# Editing a minibinder against an Omnitrophota CBS domain protein

The target was a CBS domain-containing protein from unclassified Candidatus Omnitrophota.

Target sequence: MKLKDILKVKGSKVWTVKTNQPVREALKILVDQKIGALLVLDEKERIVGIVSERDIVRGCHQNLKTLDAMPVSQLMTKEIVIGSPEDETSYIMGVITHKRVRHIPVVSEGRLQGIVSIGDVVKSVIEDSQYEIHYLKEYISGSGQSQ

Starting minibinder: MTEEEIIEKLLELLEPQAEFYKDYKGKISDENAEYIKEEIAETLEELKKYIKENGLATPAKMEIYYKIKRLLQ

Predicted starting complex, target first:
């Protein structure tokens, strides 16, 4: 299963904020849309970061009284791992754990195709394994080979 | 937005993540399950420190906090 297959089921909509928008706007979107992260765009619509609840929690310790007005650019994670629609979900699960990221923007030919979360990839890996087990059981029942 | 409202919204975002962990931990590798658990737990404990340091604990917030902790067990 590839990242493009996840996006066909999940959809390709990506929620975004601008670098100068306040944390209160980011937090409102995360809660209202029931999502784990927002892409952060600059004035030229370039992807410059990702912001999640983890980033906002860290911000609590930086500036208690001004947190909700703080610009998203001050808290965002700037190290973004980009995925391709052709990437295998099992490979991306390894990238997620190794790079310690929870969200992967999917980009092809310089264009954003969507975003996949760690939860999306986990569900995909489980579904892919369940399909493999089902086909192996049918193969073993029909031919007597074990796998 | 008040500090109280910020904390409530952050807990609201963590709770479904902990529910996901509880539902899927037995269906994935121990290594992947532990990574997911650690990410949620670290964020939750950082949030608890902020709540405690600022005297913002309420029974409602602490009930959600302990629910999340139980889901991660």
């Amino acid at each position: 299963m590839k990242l493009k297959d996840i996006l066909k089921v999940k959809g390709s909509k990506v929620w975004t904020v601008k670098t100068n928008q306040p944390v209160r706007e980011a937090l409102k979107i995360l809660v209202d849309q029931k999502i784990g992260a927002l892409l952060v765009l600059d004035e030229k619509e370039r992807i410059v970061g990702i912001v999640s609840e983890r980033d906002i929690v860290r911000g609590c310790h930086q500036n208690l009284k001004t947190l909700d007005a703080m610009p998203v650019s001050q808290l965002m994670t700037k190290e973004i791992v980009i995925g391709s629609p052709e990437d295998e979900t099992s490979y991306i699960m390894g990238v997620i754990t190794h790079k310690r990221v929870r969200h992967i923007p999917v980009v092809s030919e310089g264009r954003l195709q969507g975003i996949v979360s760690i939860g999306d990839v986990v569900k995909s890996v489980i579904e892919d394994s369940q399909y493999e087990i089902h086909y192996l059981k049918e193969y073993i029942s029909g031919s007597g080979q074990s796998q | 937005m008040t500090e109280e409202e910020i904390i409530e919204k952050l807990l609201e975002l963590l709770e479904p993540q902990a529910e996901f962990y509880k539902d899927y931990k037995g269906k994935i590798s121990d290594e992947n399950a532990e990574y997911i658990k650690e990410e949620i737990a670290e964020t939750l404990e950082e949030l608890k420190k902020y709540i405690k340091e600022n005297g913002l604990a309420t029974p409602a917030k602490m009930e959600i906090y302990y629910k999340i902790k139980r889901l991660l067990q």

All structures and outcomes below came from computer predictions, and none was measured in an experiment.

## The middle of the interface

The first mutant carried Y35F, on binder helix 2. The tyrosine had rested against target T97, R100 and I118 and hydrogen-bonded to the backbone of target V101. The modelled interface improved, and this mutant became the working design. F35 gave up the hydrogen bond, kept the other contacts and added target I96. This partly greasy site probably suited a plain ring better than one with a hydroxyl to desolvate.

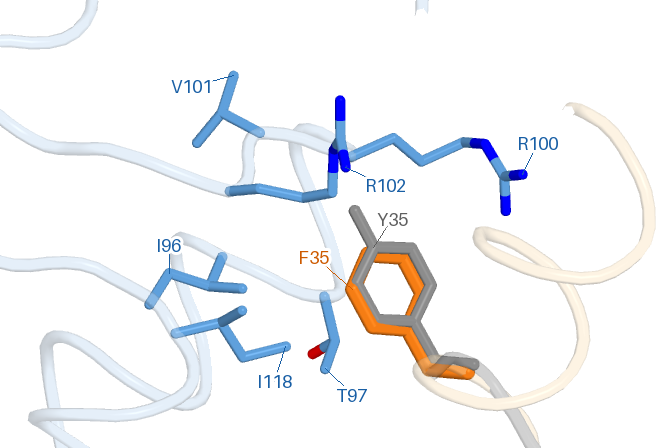
Y35F near target I96, T97, R100 and I118, with the old side chain gray, the new one orange and target residues blue. Only one of the repeated predictions is pictured each time, with dashes for its possible hydrogen bonds; some don't hold up in repeat predictions, and the text doesn't count them.

Further along helix 2, E46M replaced a glutamate involved in a backbone hydrogen bond with target H61. The edit was predicted to be deleterious and was dropped. M46 kept that bond and lay against target V57 and R58, but the added packing may not have repaid the loss of a negative charge near the arginine.

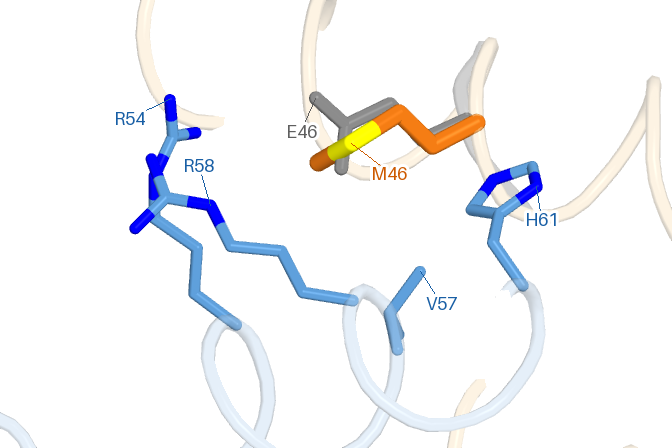
E46M beside target V57, R58 and H61.

On helix 1, Q17F removed a glutamine that hydrogen-bonded to target E53. The mutant underperformed badly in silico. The phenylalanine touched target I118 instead, and binder E39 stopped packing against target R102. Placing a ring among these charges probably left the E53 carboxylate short of a polar partner.

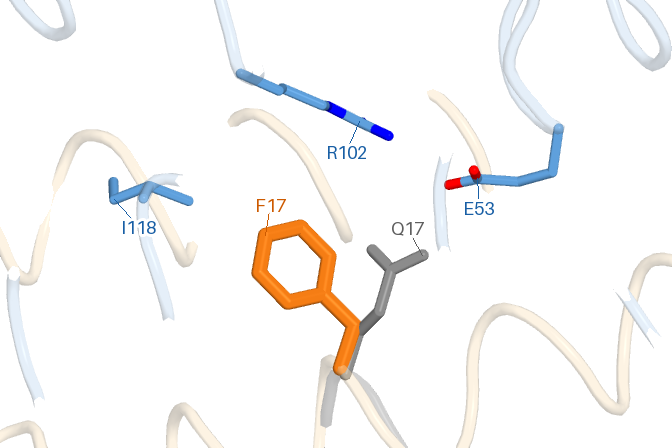
Q17F with target E53, R102 and I118.

## The end of helix 2 and the N-terminal region

F35Y+Y50W restored the tyrosine at binder position 35, where phenylalanine had touched target I96, T97, R100 and I118, and enlarged Y50, which lay on target C60, H61 and L64. The predicted effect was strongly negative. The binder adopted a different pose, with Y35 on target I126 and W50 on target I140. Since this sequence differed from the starting design only by W50, the bulky indole probably fitted the original site poorly.

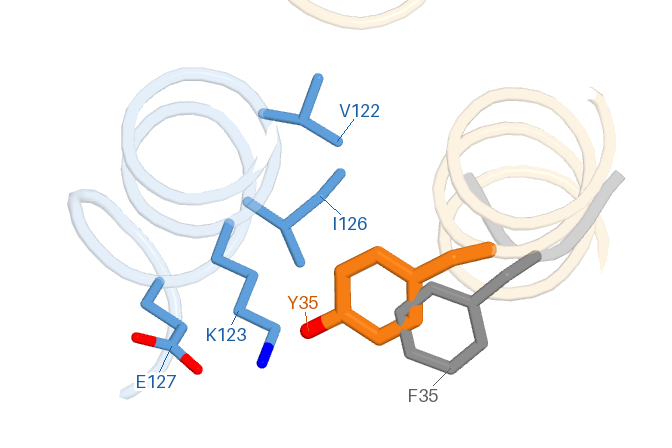
F35Y near target V122, K123, I126 and E127, with the old binder laid onto the new pose.

In M1E+E46G, the binder's M1 had touched target R24 and made a backbone hydrogen bond to target D68, while its E46 had the backbone bond to target H61. The modelled interface deteriorated sharply. E1 found no stable partner, and G46 only grazed target V57. Lost N-terminal packing and glycine's tendency to loosen a helix were both plausible causes.

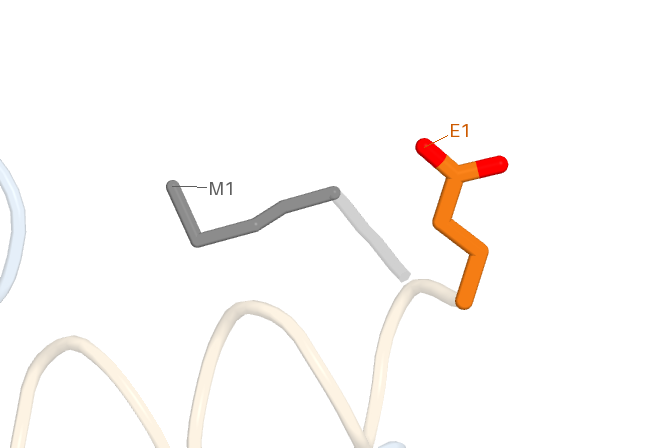
M1E with the old binder laid onto the new pose and no target residue close enough to be drawn.

K9Y+Y50E altered both helices. Binder K9 had leaned on target L27 and V31, and binder Y50 on target C60, H61 and L64. This mutant outperformed the working design in silico and took its place. Y9 covered the same hydrophobic residues, while E50 stayed on C60 and H61 and gained a hydrogen bond to the histidine. Binder E3 and N54 also picked up target K65 and L64, respectively. A ring may have suited the nonpolar patch, and an acid the basic surroundings of H61, but the contributions were not separated.

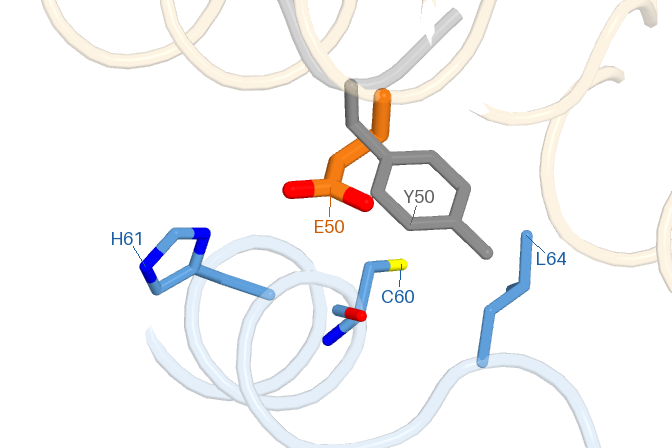
Y50E next to target C60, H61 and L64.

E50R then reversed the charge of the glutamate bonded to target H61, and it was predicted to be highly deleterious. R50 lost that bond, although it touched target C60, H61 and L64 and hydrogen-bonded to the backbones of target C60 and Q62. A positive charge was probably unwelcome on a target helix already bearing R54, R58 and K65.

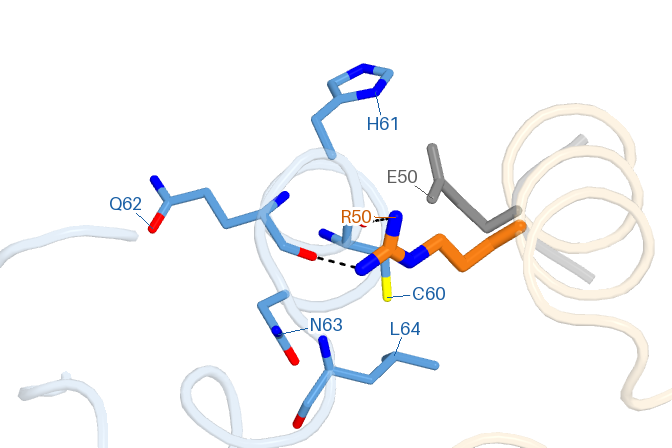
E50R alongside target C60, H61, Q62 and L64.

## The face of helix 1 and its neighbours on helix 2

L10M+E42I changed a binder leucine nestled among target L27, E53, I56 and V57, and a binder glutamate that formed a salt bridge with target R54. The predicted effect was large and negative. M10 no longer reached L27, and I42 touched R54 without offering it a countercharge. Either the poorer hydrophobic fit or the missing ion pair could have been responsible.

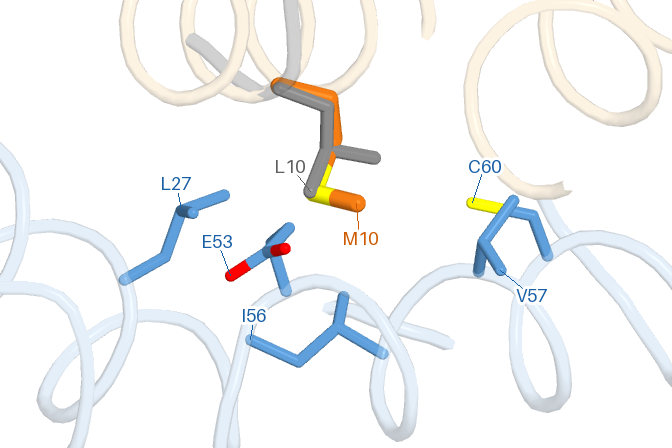
L10M among target L27, E53, I56 and V57.

For I6Q+N32F, the outgoing binder residues were I6, in contact with target L27, L64, L67 and D68, and N32, in contact with target M93. The mutant fell far short of the working design in silico, and no binding arrangement could be predicted with confidence. A polar amide among leucines might have been costly, as might a large ring at position 32.

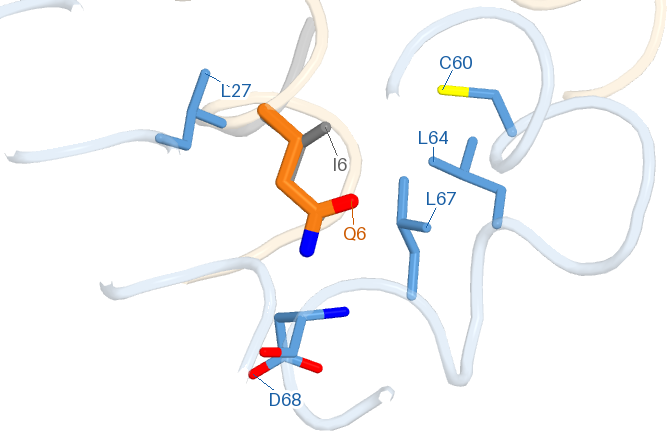
I6Q near target L27, L64, L67 and D68, with the variant laid onto the earlier design's pose.

F20W+K27E lay toward the end of helix 1, where binder F20 sat on target G119, V122 and K123, and binder K27 touched target I126. The pair was predicted to be severely deleterious. The binder's placement became uncertain, leaving no new contacts to interpret. The larger ring may have been crowded, though the charge reversal could also have mattered.

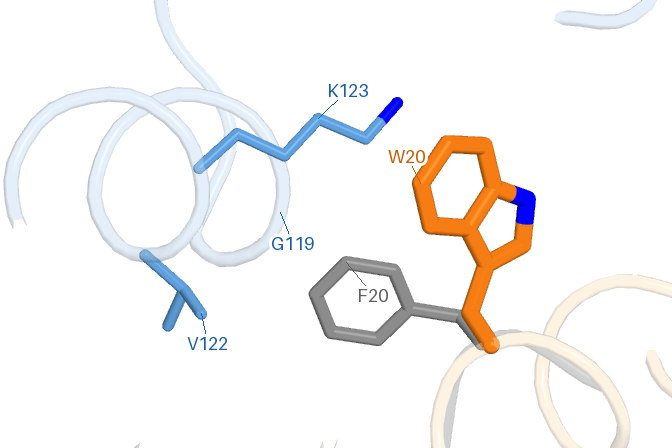
F20W near target G119, V122 and K123, with the variant laid onto the earlier design's pose.

N32I+E46Q replaced the binder asparagine on target M93 and neutralized binder E46, which in this working design formed a salt bridge with target R58. The modelled interface deteriorated greatly. I32 still touched M93, Q46 lay on target V57 without the salt bridge, and binder E50 lost hold of target H61. The result fitted the earlier cost of removing the acid at position 46, though I32 could have shared the blame.

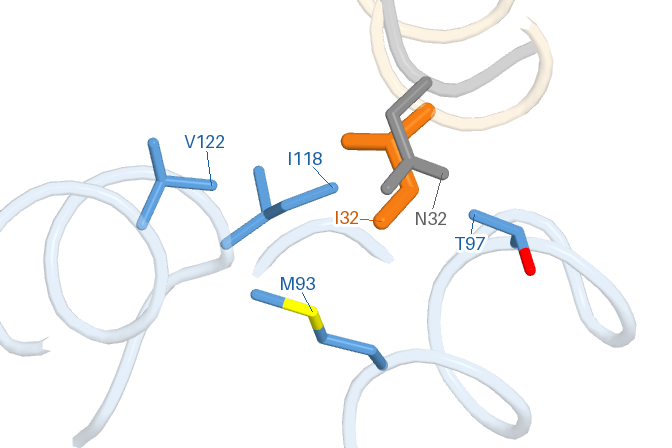
N32I with target M93, T97, I118 and V122.

F20Y added only a hydroxyl to the binder ring lying across target G119, V122 and K123. Its predicted effect was strongly negative. Y20 hydrogen-bonded to the G119 backbone but no longer packed against V122 or K123. Satisfying the hydroxyl apparently drew the ring out of its seat, so a new hydrogen bond came at the price of nonpolar contact.

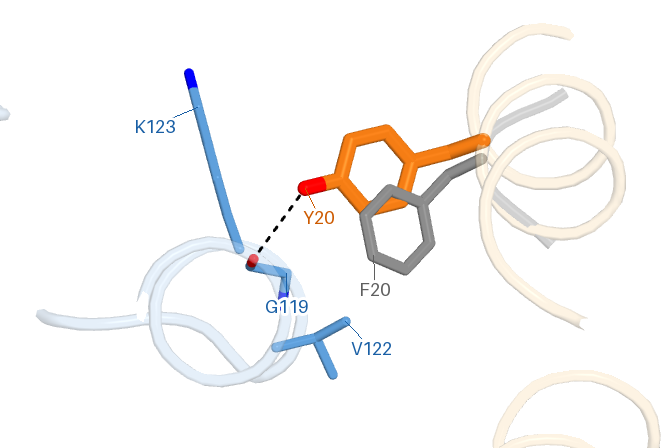
F20Y against target G119, V122 and K123.

L10Q+K27R put an amide in place of the binder leucine touching target L27, E53, I56 and V57, and an arginine in place of the lysine on target I126. The mutant underperformed by a wide margin in silico and yielded no reliable pose. Making a hydrophobic contact polar was chemically the more drastic change, but neither edit was tested alone.

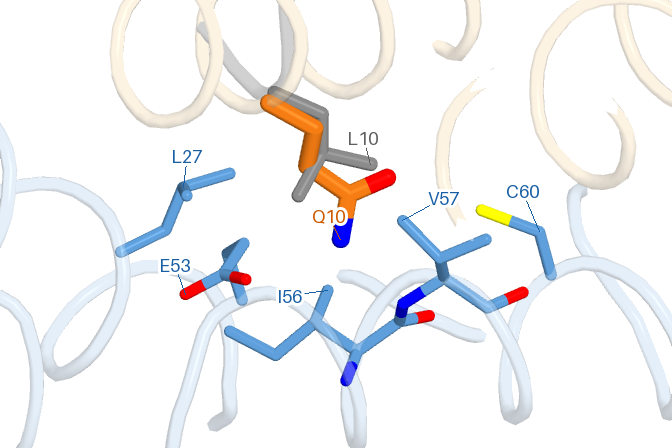
L10Q near target L27, E53, I56 and V57, with the variant laid onto the earlier design's pose.

I6W+F20V enlarged binder I6, which met target L27, L64, L67 and D68, and shrank binder F20, which met target G119, V122 and K123. The combination was predicted to be very deleterious. W6 left L64, spread onto target V23, R24 and I56, and hydrogen-bonded to D68, while binder M1 lost R24. V20 hardly reached the target. The valine may have left a gap, or the tryptophan may have disturbed its neighbours.

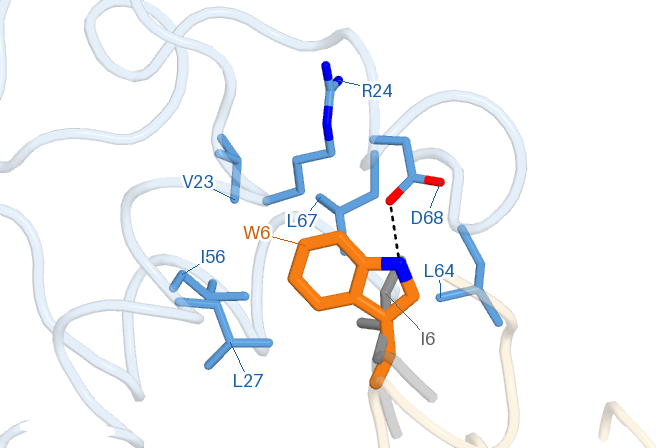
I6W surrounded by target V23, R24, L27, I56, L67 and D68.

## Around the connecting loop and along helix 2

In the loop joining binder helices 1 and 2, I28Y replaced an isoleucine that rested on target I126. The modelled interface deteriorated drastically, to the point that no pose was trustworthy. The compact isoleucine may have helped shape the turn in a way tyrosine could not, but there were no contacts to confirm this.

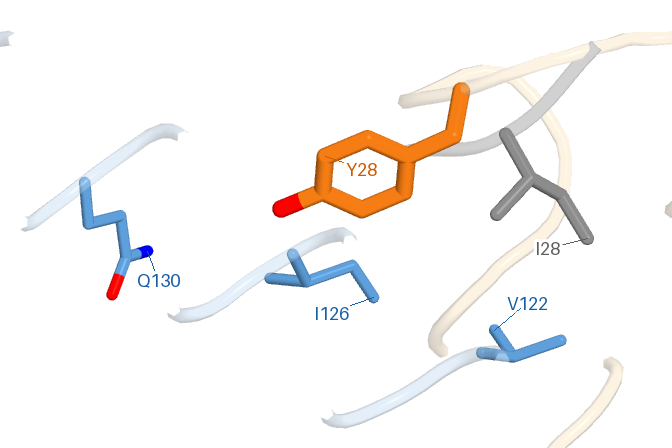
I28Y near target V122, I126 and Q130.

T43N altered a helix 2 threonine tucked against target R54 and V57. The predicted effect was heavily negative. N43 touched the same residues, so the contacts did not explain the loss. Threonine's methyl group may simply have suited the valine better than an amide did.

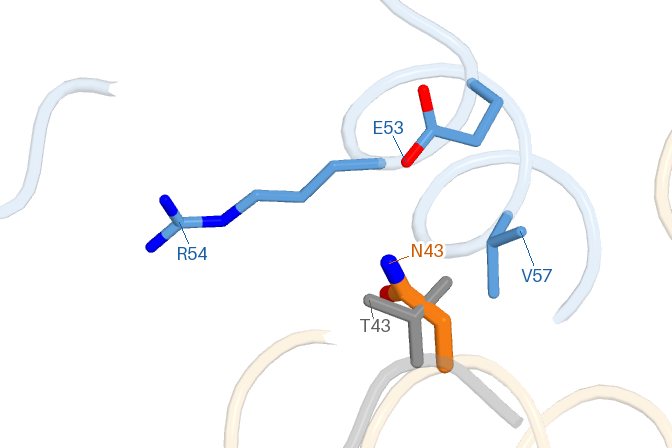
T43N beside target E53, R54 and V57.

F20K+L47Y exchanged the binder ring on target G119, V122 and K123 for a lysine, and the binder leucine on target V57 for a tyrosine. The mutant performed far below the working design in silico, and the prediction could not place it confidently. K20 might have been repelled by K123, and Y47 might have been too large for its site.

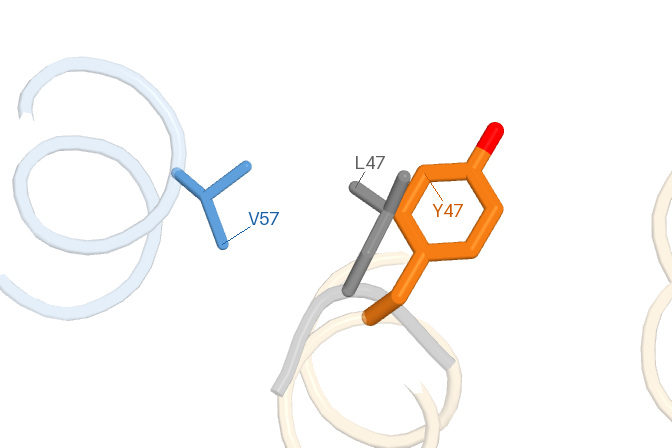
L47Y near target V57, with the variant laid onto the earlier design's pose.

Y24A cut back a helix 1 tyrosine that touched target V122, K123 and I126. The edit was predicted to be neutral, and the working design was kept. A24 only brushed V122 and I126, while binder I28 gained contact with V122. The ring was apparently dispensable, perhaps because its neighbour partly covered for it.

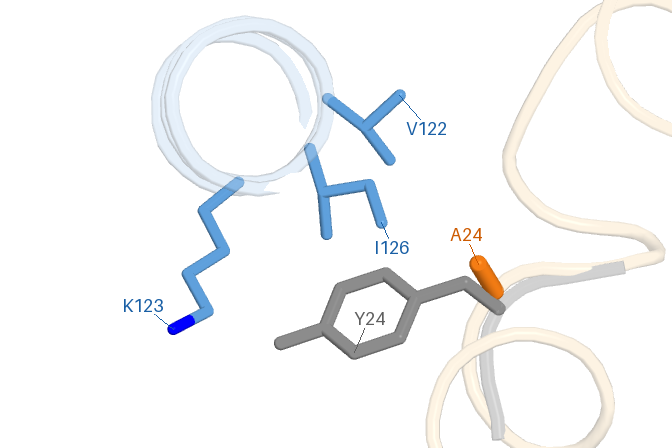
Y24A facing target V122, K123 and I126.

E39M removed a helix 2 glutamate that formed salt bridges with target R54, R100 and R102. The modelled interface was essentially no better or worse, and the edit was not carried forward. M39 still packed against R102, and binder E38 took up a salt bridge with R100. That replacement, together with a lower cost of desolvation, may have offset the lost ion pairs.

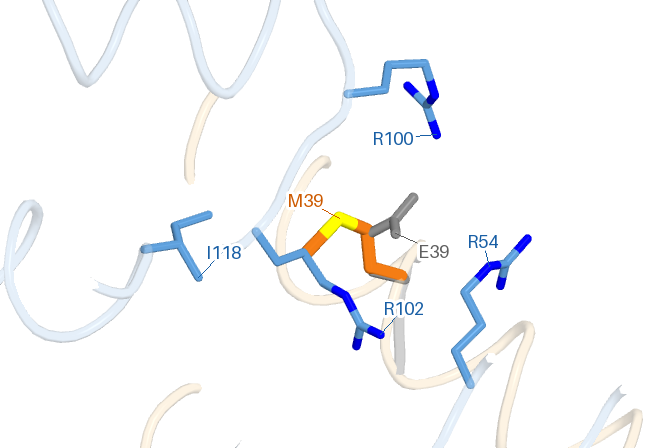
E39M among target R54, R100, R102 and I118.

## What this target wants from a binder

The best design carried K9Y+Y35F+Y50E. It far outperformed the starting design in silico, and its interface was predicted with confidence.

Final minibinder: MTEEEIIEYLLELLEPQAEFYKDYKGKISDENAEFIKEEIAETLEELKKEIKENGLATPAKMEIYYKIKRLLQ

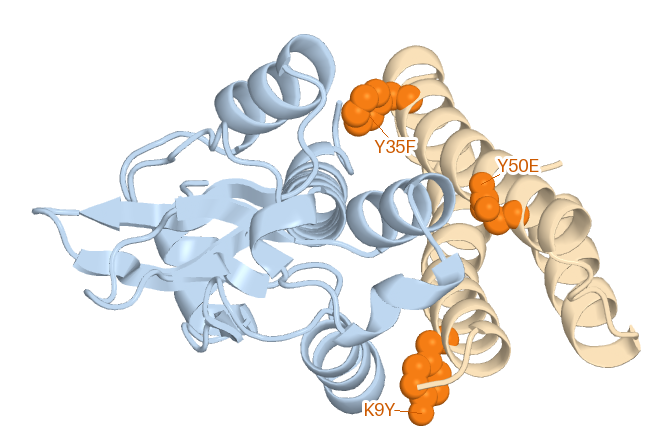
The whole final complex, with the target pale blue, the binder pale orange and side chains that differ from the start shown as orange spheres.

The predictions favored closely fitted nonpolar side chains on the target's hydrophobic patches. Single edits supported phenylalanine over tyrosine at binder position 20, on target G119, V122 and K123, and at position 35, on target I96, T97 and I118. They also supported keeping binder I28 on target I126 and binder T43 on target V57. Binder M1, I6, Y9, L10 and L47 covered the surface around target L27, V31, V57 and L67, although these positions were only ever changed in pairs of edits.

At the polar sites, the predictions favored a hydrogen-bond donor at binder position 17 for target E53, and glutamates at positions 46 and 50 for target R58 and H61. Binder E42, opposite target R54, may have helped too. Binder Y24 and E39 each tolerated a replacement despite their extensive contacts, making them the likeliest places for further variation.

The computed results argued against a positive charge or a tryptophan at position 50, a phenylalanine at 17, a tyrosine at 20 or 28, and removal of the acid at 46. More tentatively, they discouraged polar side chains at 6 and 10. An extra hydrogen bond or a wider footprint was no guarantee of a better modelled interface.